The target is a bacterial S-adenosylmethionine tRNA ribosyltransferase.

Target sequence: MADPTPERIAEVLRARLARGTSACPSEIARALRPRGWRPLMDPVREVAARLAERGELEVTQRGEPVDPARARGPVRYRRAKPGGGPPG

Starting minibinder sequence: SREEVIRKIREMIRTVKELIRLMKELIRKKGGKNERKYQRQLEALRDLLRDLQLVLRDAERGEDDNDEEMEAEAQQYFNEGIRILREAA

Modelled complex:
């Protein structure tokens, strides 16, 4: 079978973050494919970046929101608070 | 070996639990204007503990078959935990 679609990845991300705790990208990749999950890391990051642009999640590092394009080291995803509209 | 990697991850988990205890003590003694920052750092340590526990679970269940990459992943989470406490101190 082919790799998961971006829509499937978004579905898994949303479901996981609805629990109210943060998740690292590898936890999402593992949920999608427990064996052979490591190649899914970049697809997961790409989908998460799009959801962050829509204000659906935040990318954090050490408990603080970060710009995913500038982050170095492990990041986490968490559900965005209501009212997270575009800057402006 | 897998058994050696599991032992190392368990030691990392024990250490991160101690870092959490130390961070709680730091918050109690030094809170003040930095308390929100310390609370976010404490939550980040708890998140890293969950990440290490996930790696351990996969190791014990045989769901990740790359011992070297598994150890490297755990080491990255552990190193981030150490960095958090150093920045708080």
């Amino acid at each position: 079978m082919a790799d998961p679609t971006p829509e499937r990845i978004a579905e898994v991300l949303r479901a996981r973050l609805a629990r109210g705790t943060s998740a690292c990208p590898s936890e999402i990749a593992r949920a999608l494919r427990p064996r052979g999950w490591r190649p899914l890391m970049d697809p997961v990051r790409e989908v998460a970046a799009r959801l962050a642009e829509r204000g659906e999640l935040e990318v954090t590092q050490r408990g603080e929101p970060v710009d995913p394009a500038r982050a170095r080291g492990p990041v986490r995803y968490r559900r965005a608070k209501p009212g997270g509209g575009p800057p402006g | 070996s897998r058994e050696e990697v599991i032992r190392k991850i368990r030691e990392m988990i024990r250490t991160v639990k101690e870092l959490i205890r130390l961070m709680k003590e730091l918050i109690r003694k030094k809170g003040g204007k930095n308390e929100r920052k310390y609370q976010r750092q404490l939550e980040a340590l708890r998140d890293l503990l969950r990440d290490l526990q996930l790696v351990l679970r996969d190791a014990e269940r045989g769901e990740d078959d790359n011992d070297e990459e598994m150890e490297a992943e755990a080491q990255q989470y552990f190193n981030e935990g150490i960095r958090i406490l150093r920045e708080a101190a």

Every complex described here is a predicted structure, and effects on binding are judged from these models rather than measured.

## Step 1: Positions 69 and 70

Glu69→Asp/Met70→Tyr, in the binder's third helix, is computed to be unfavorable. The shorter Asp69 preserves the salt bridge to target Arg38, and Tyr70 only grazes that arginine, as methionine does. These contacts do not explain the decline, and the starting design remains the baseline.

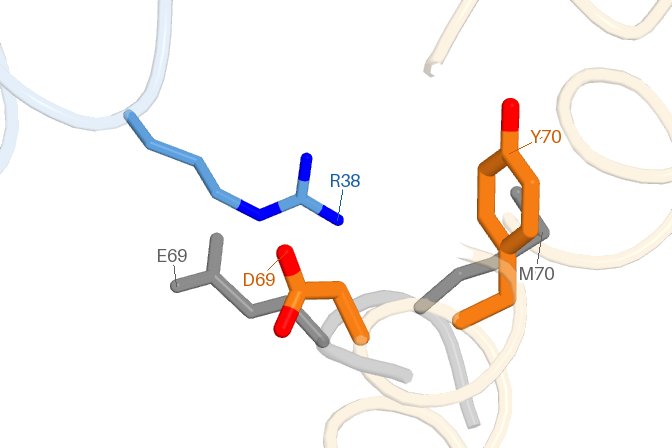
Glu69→Asp/Met70→Tyr beside target Arg38, with old side chains in gray, new ones in orange and target residues in blue. Dashes in these pictures mark polar contacts in a single prediction; the text counts only contacts that most of the models share.

## Step 2: Position 69

Glu69→Ala is predicted to be beneficial. Alanine gives up the salt bridge to target Arg38 but still rests against it. Elsewhere, binder Asp58 gains packing with target Arg30, while binder Arg83 loses packing with target Arg62. The charge at position 69 may be redundant, since binder Asp64 and Glu73 already pair with Arg38, and alanine favors a helix. Ala69 enters the baseline.

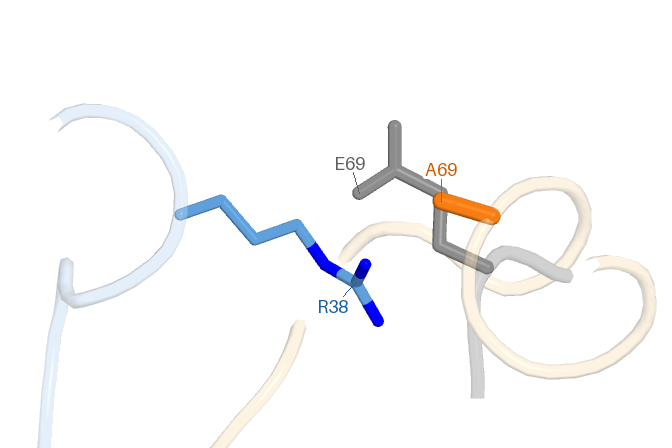
Glu69→Ala next to target Arg38.

## Step 3: Positions 54 and 80

Leu54→Ala/Glu80→Tyr underperforms severely in silico, leaving no reliable binding pose. In the baseline, Leu54 in the second helix lies against target Glu27, while Glu80 in the third touches target Pro74 and forms a salt bridge with target Arg62. Lost packing, lost charge or the bulk of tyrosine could each be responsible. Neither change is kept.

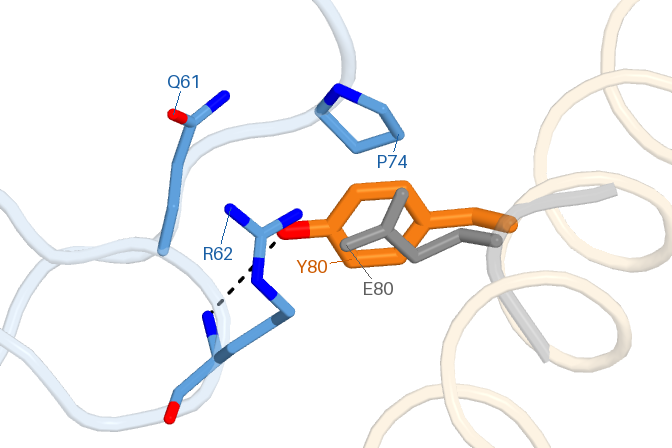
Glu80→Tyr with target Gln61, Arg62 and Pro74.

## Step 4: Position 82

Ile82→Leu is predicted to be neutral. Neither side chain makes a consistent contact with the target from this third-helix position, so exchanging one hydrophobic isomer for another plausibly matters little. The baseline retains isoleucine.

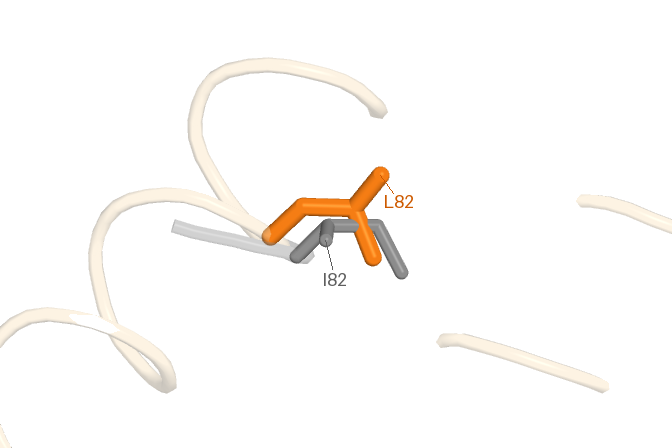
Ile82→Leu, with no target residue near enough to be drawn.

## Step 5: Positions 63 and 73

Glu63→Leu/Glu73→Asp outperforms the baseline in silico. In the loop between the binder's second and third helices, Leu63 leans on target Arg35 as glutamate does, and may better suit the aliphatic part of that side chain. Asp73 keeps the salt bridge to target Arg38 but gives up Glu73's salt bridge to target Arg30 and hydrogen bond to target Ser26. Binder Tyr77 also loses its hydrogen bond to Ser26.

These polar contacts appear dispensable, although their loss does not explain the gain. Both changes are carried forward, and neither can be credited alone.

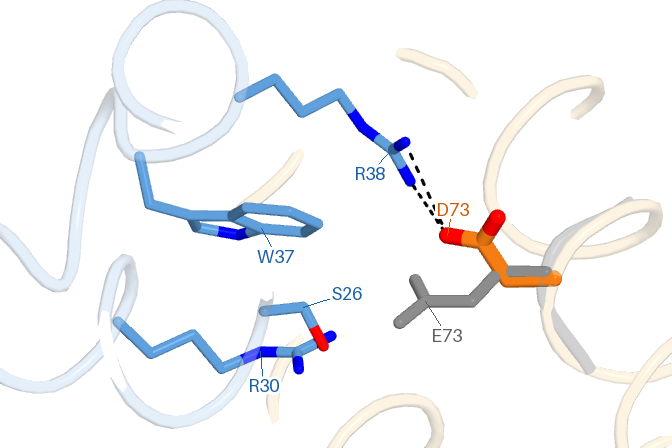
Glu73→Asp among target Ser26, Arg30, Trp37 and Arg38.

## Step 6: Positions 50 and 76

Arg50→Asp/Gln76→Phe is predicted to be deleterious. Binder Arg50, in the second helix, sits close to the like charges of target Arg16 and Arg76, yet hydrogen-bonds to the backbone of target Ser22. Aspartate removes the repulsion but makes no lasting contact. In the third helix, Phe76 extends glutamine's packing against target Pro74 to target Gly73.

Other contacts appear, including a salt bridge from binder Glu87 to target Arg62, without rescuing the design. Arginine's reach may be worth more than its charge costs, though phenylalanine could also be at fault. The baseline stands.

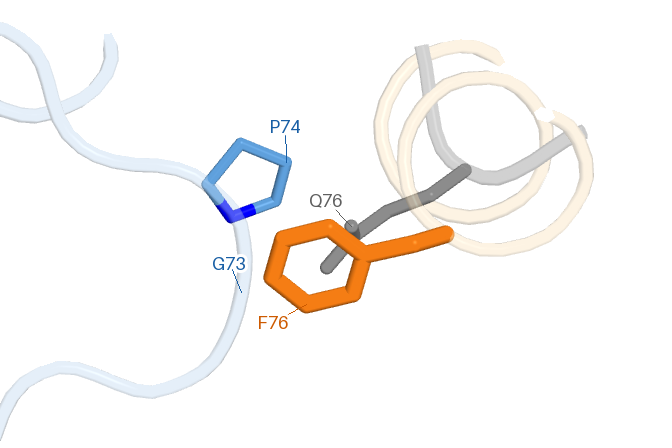
Gln76→Phe beside target Gly73 and Pro74.

## Step 7: Positions 43 and 81

Glu43→Gln/Gly81→Ala is computed to be favorable. Neither position, in the second and third helices respectively, engages the target consistently before or after, but binder Glu87 gains a salt bridge to target Arg62. The benefit is probably indirect. Replacing glycine with alanine commonly stabilizes a helix, although removing the charge at position 43 may also contribute. The pair joins the baseline.

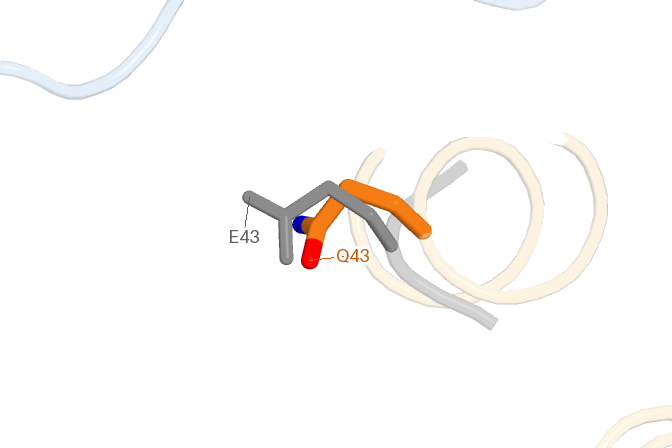
Glu43→Gln, with no target residue within drawing distance.

## Step 8: Position 83

The predicted effect of Arg83→Tyr is neutral. In the third helix, tyrosine replaces a like-charge approach to target Arg62 with packing against it, but binder Glu87 loses its salt bridge to the same arginine. The gain and loss may cancel, and Arg83 stays.

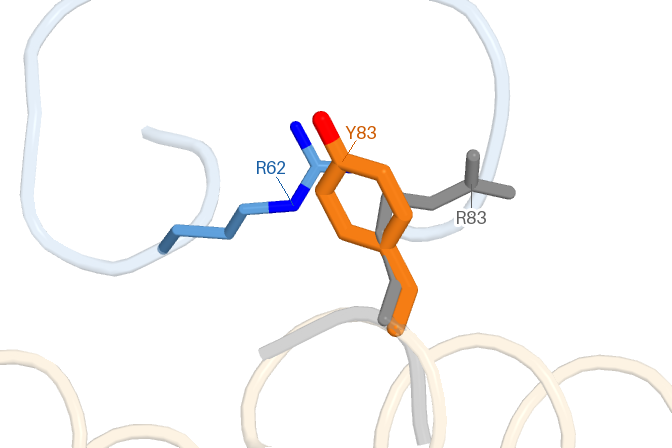
Arg83→Tyr alongside target Arg62.

## Step 9: Position 77

Tyr77→Glu underperforms in silico. The tyrosine rests against target Pro74, whereas glutamate finds no steady partner. Along the same helix, binder Glu80 loses its packing with Pro74 and binder Ile84 its packing with target Arg62, although binder Leu54 gains contact with target Arg30. Aromatic rings pack well against proline, and this one probably helps seat the third helix. Even on an arginine-rich surface, an extra acid is no substitute, and tyrosine is retained.

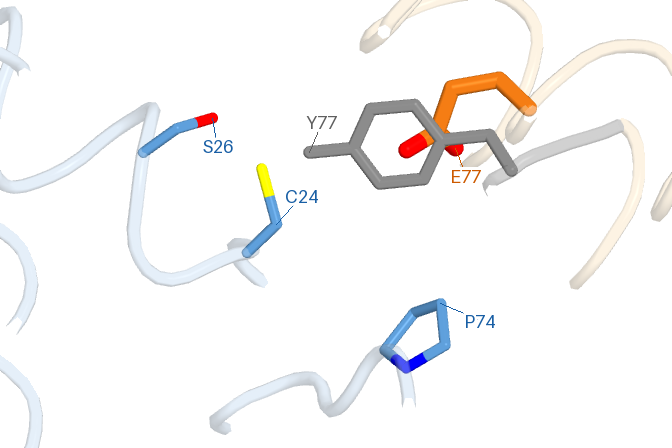
Tyr77→Glu near target Cys24, Ser26 and Pro74.

## Step 10: Positions 51 and 73

Asp51→Leu/Asp73→Phe is predicted to be strongly deleterious, and the binder no longer adopts a dependable pose. In the baseline, Asp51 in the second helix touches target Cys24 and pairs with target Arg76, while Asp73 pairs with target Arg38. Hydrophobic replacements cannot make these salt bridges and need more room, which may explain the collapse. Both aspartates stay.

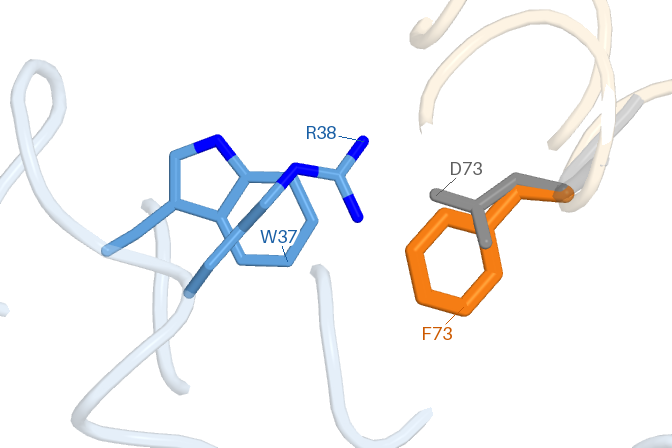
Asp73→Phe, overlaid on the baseline pose, with target Trp37 and Arg38.

## Step 11: Positions 47 and 50

Asp47→Trp/Arg50→Lys is computed to be highly unfavorable. Tryptophan still lies against target Arg76 but forfeits aspartate's salt bridge to it and its hydrogen bond to target Ser22. Arg50, which pairs with target Glu27 in the current baseline, gives way to a lysine with no persistent contact. Binder Asp51 also loses touch with target Cys24. This stretch of the second helix seems to depend on specific polar interactions that bulk or a similar charge cannot replace. The pair is discarded.

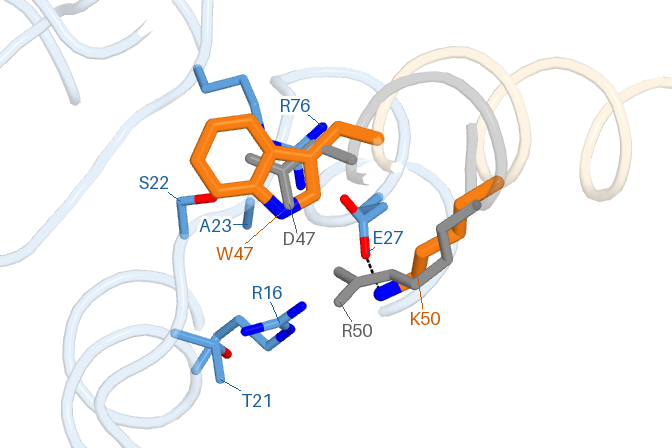
Asp47→Trp/Arg50→Lys among target Arg16, Ser22, Glu27 and Arg76.

## Step 12: Positions 51 and 64

Asp51→Glu/Asp64→Trp underperforms by a wide margin in silico, with no credible pose. Glutamate preserves the charge at position 51, but its extra methylene may spoil the fit against target Cys24 and Arg76. In the binder's loop, tryptophan removes the acid that pairs with target Arg38. Either change could account for the result, and the baseline is unaltered.

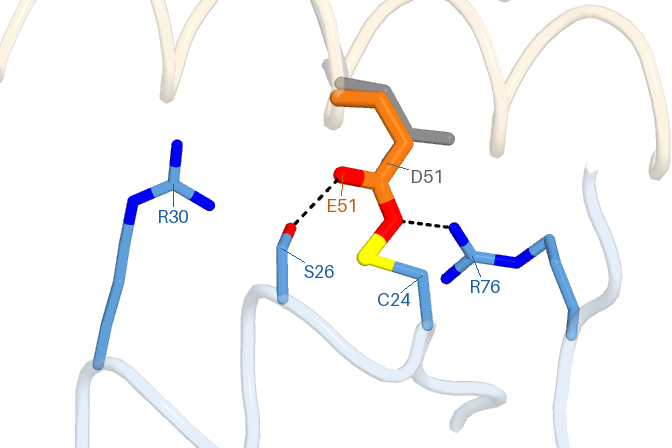
Asp51→Glu with target Cys24, Ser26, Arg30 and Arg76.

## Step 13: Positions 58 and 69

Asp58→Tyr/Ala69→Leu makes little difference in silico. Late in the second helix, Asp58 forms a salt bridge with target Arg30 and a hydrogen bond with target Trp37. Tyrosine instead packs against both and against target Pro34. Leu69 touches target Arg38 as alanine does, and binder Leu54 gains contact with Arg30. Broader packing may roughly offset the lost polar interactions at this roomy-looking site. Neither change is adopted.

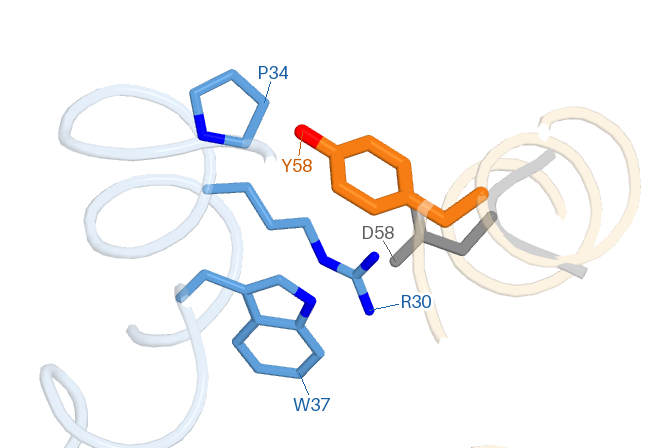
Asp58→Tyr beside target Arg30, Pro34 and Trp37.

## Step 14: Positions 55 and 84

Val55→Gln/Ile84→Lys is predicted to be severely deleterious, and no trustworthy pose emerges. Val55 in the second helix only brushes target Arg30, while Ile84 in the third lies against target Arg62. Lysine would bring a positive charge next to that arginine, and losing hydrophobic side chains could also loosen the binder's own helical packing. The baseline keeps valine and isoleucine.

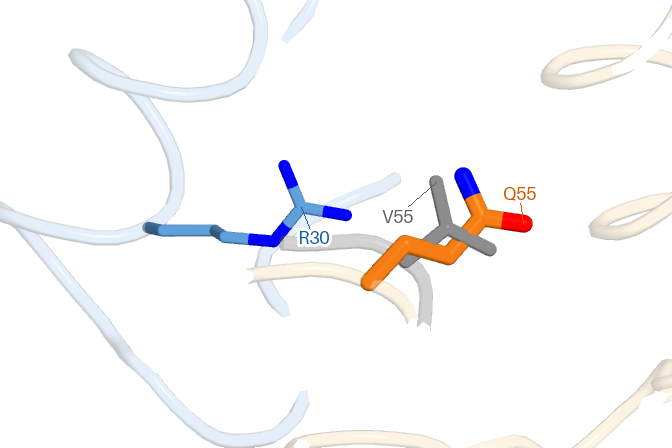
Val55→Gln, superimposed on the baseline pose, near target Arg30.

## Step 15: Position 51

Asp51→Trp is computed to be very unfavorable, again without a reliable pose. Made alone, this change shows that position 51 is sensitive in its own right. The large indole ring cannot form a salt bridge with target Arg76 and probably overfills the space beside target Cys24. Aspartate remains.

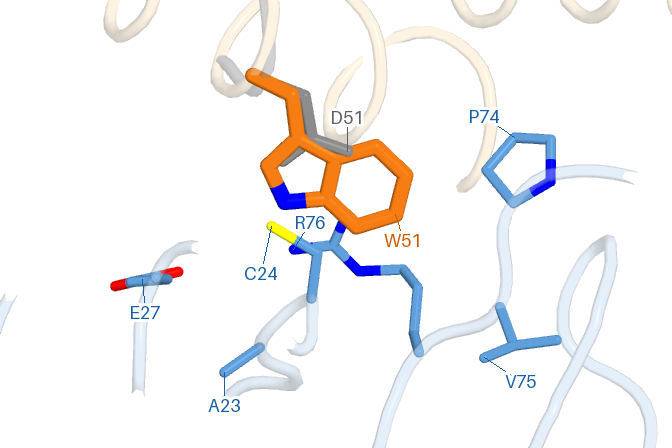
Asp51→Trp, placed on the baseline pose, among target Cys24, Glu27, Pro74 and Arg76.

## Step 16: Positions 51 and 84

Asp51→Ile/Ile84→Val underperforms the baseline in silico, though the complex holds a pose. Ile51 contacts target Cys24 and Glu27 but lacks the salt bridge to target Arg76, while Val84 still touches target Arg62. The missing salt bridge is a plausible cause, although the smaller valine may contribute. Neither change is carried forward.

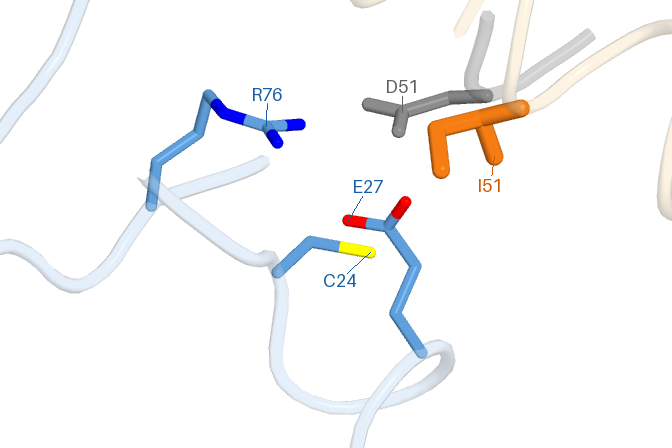
Asp51→Ile with target Cys24, Glu27 and Arg76.

## The resulting design

The best design is the baseline reached in step 7, carrying Glu43→Gln/Glu63→Leu/Glu69→Ala/Glu73→Asp/Gly81→Ala. It greatly outperforms the starting design in silico, and its interface is predicted with confidence.

Final minibinder sequence: SREEVIRKIREMIRTVKELIRLMKELIRKKGGKNERKYQRQLQALRDLLRDLQLVLRDAERGLDDNDEAMEADAQQYFNEAIRILREAA

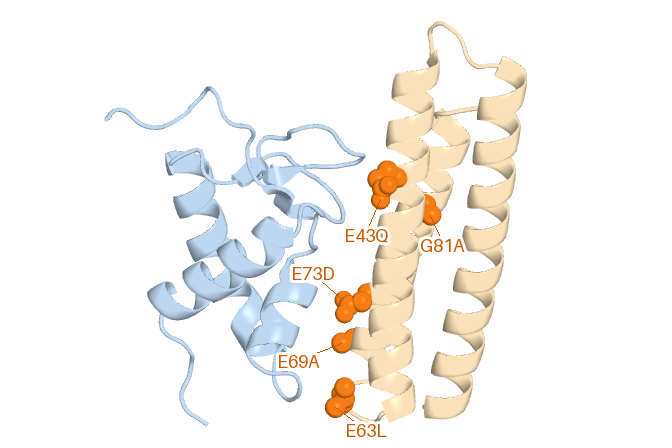
The final complex, with the target in pale blue, the binder in pale orange and side chains that differ from the start as orange spheres.

The predictions favor well-placed acids facing this target's arginines. Binder Asp47 and Asp51 pair with target Arg76, Asp64 and Asp73 with target Arg38, and Glu80 and Glu87 with target Arg62. Position 51 appears to need a short acid, since every variant replacing it fares worse, although only tryptophan is tested alone. Binder Arg50, reaching target Glu27, also seems worth keeping despite the positive charges nearby.

Around these salt bridges, the models favor an aromatic ring at binder position 77 against target Pro74, and hydrophobic side chains at 54, 63 and 84 against target Glu27, Arg35 and Arg62, respectively. Alanine suffices at 69 and is a reasonable choice within the helix at 81. Positions 58, 82 and 83 appear more permissive.

The predictions argue against bulky hydrophobic replacements for the acids at 47, 51, 64, 73 and 80, and against lysine at 84, though most of this evidence comes from paired changes. They also discourage adding negative charge indiscriminately: an acid appears useful where it can reach an arginine that needs a partner.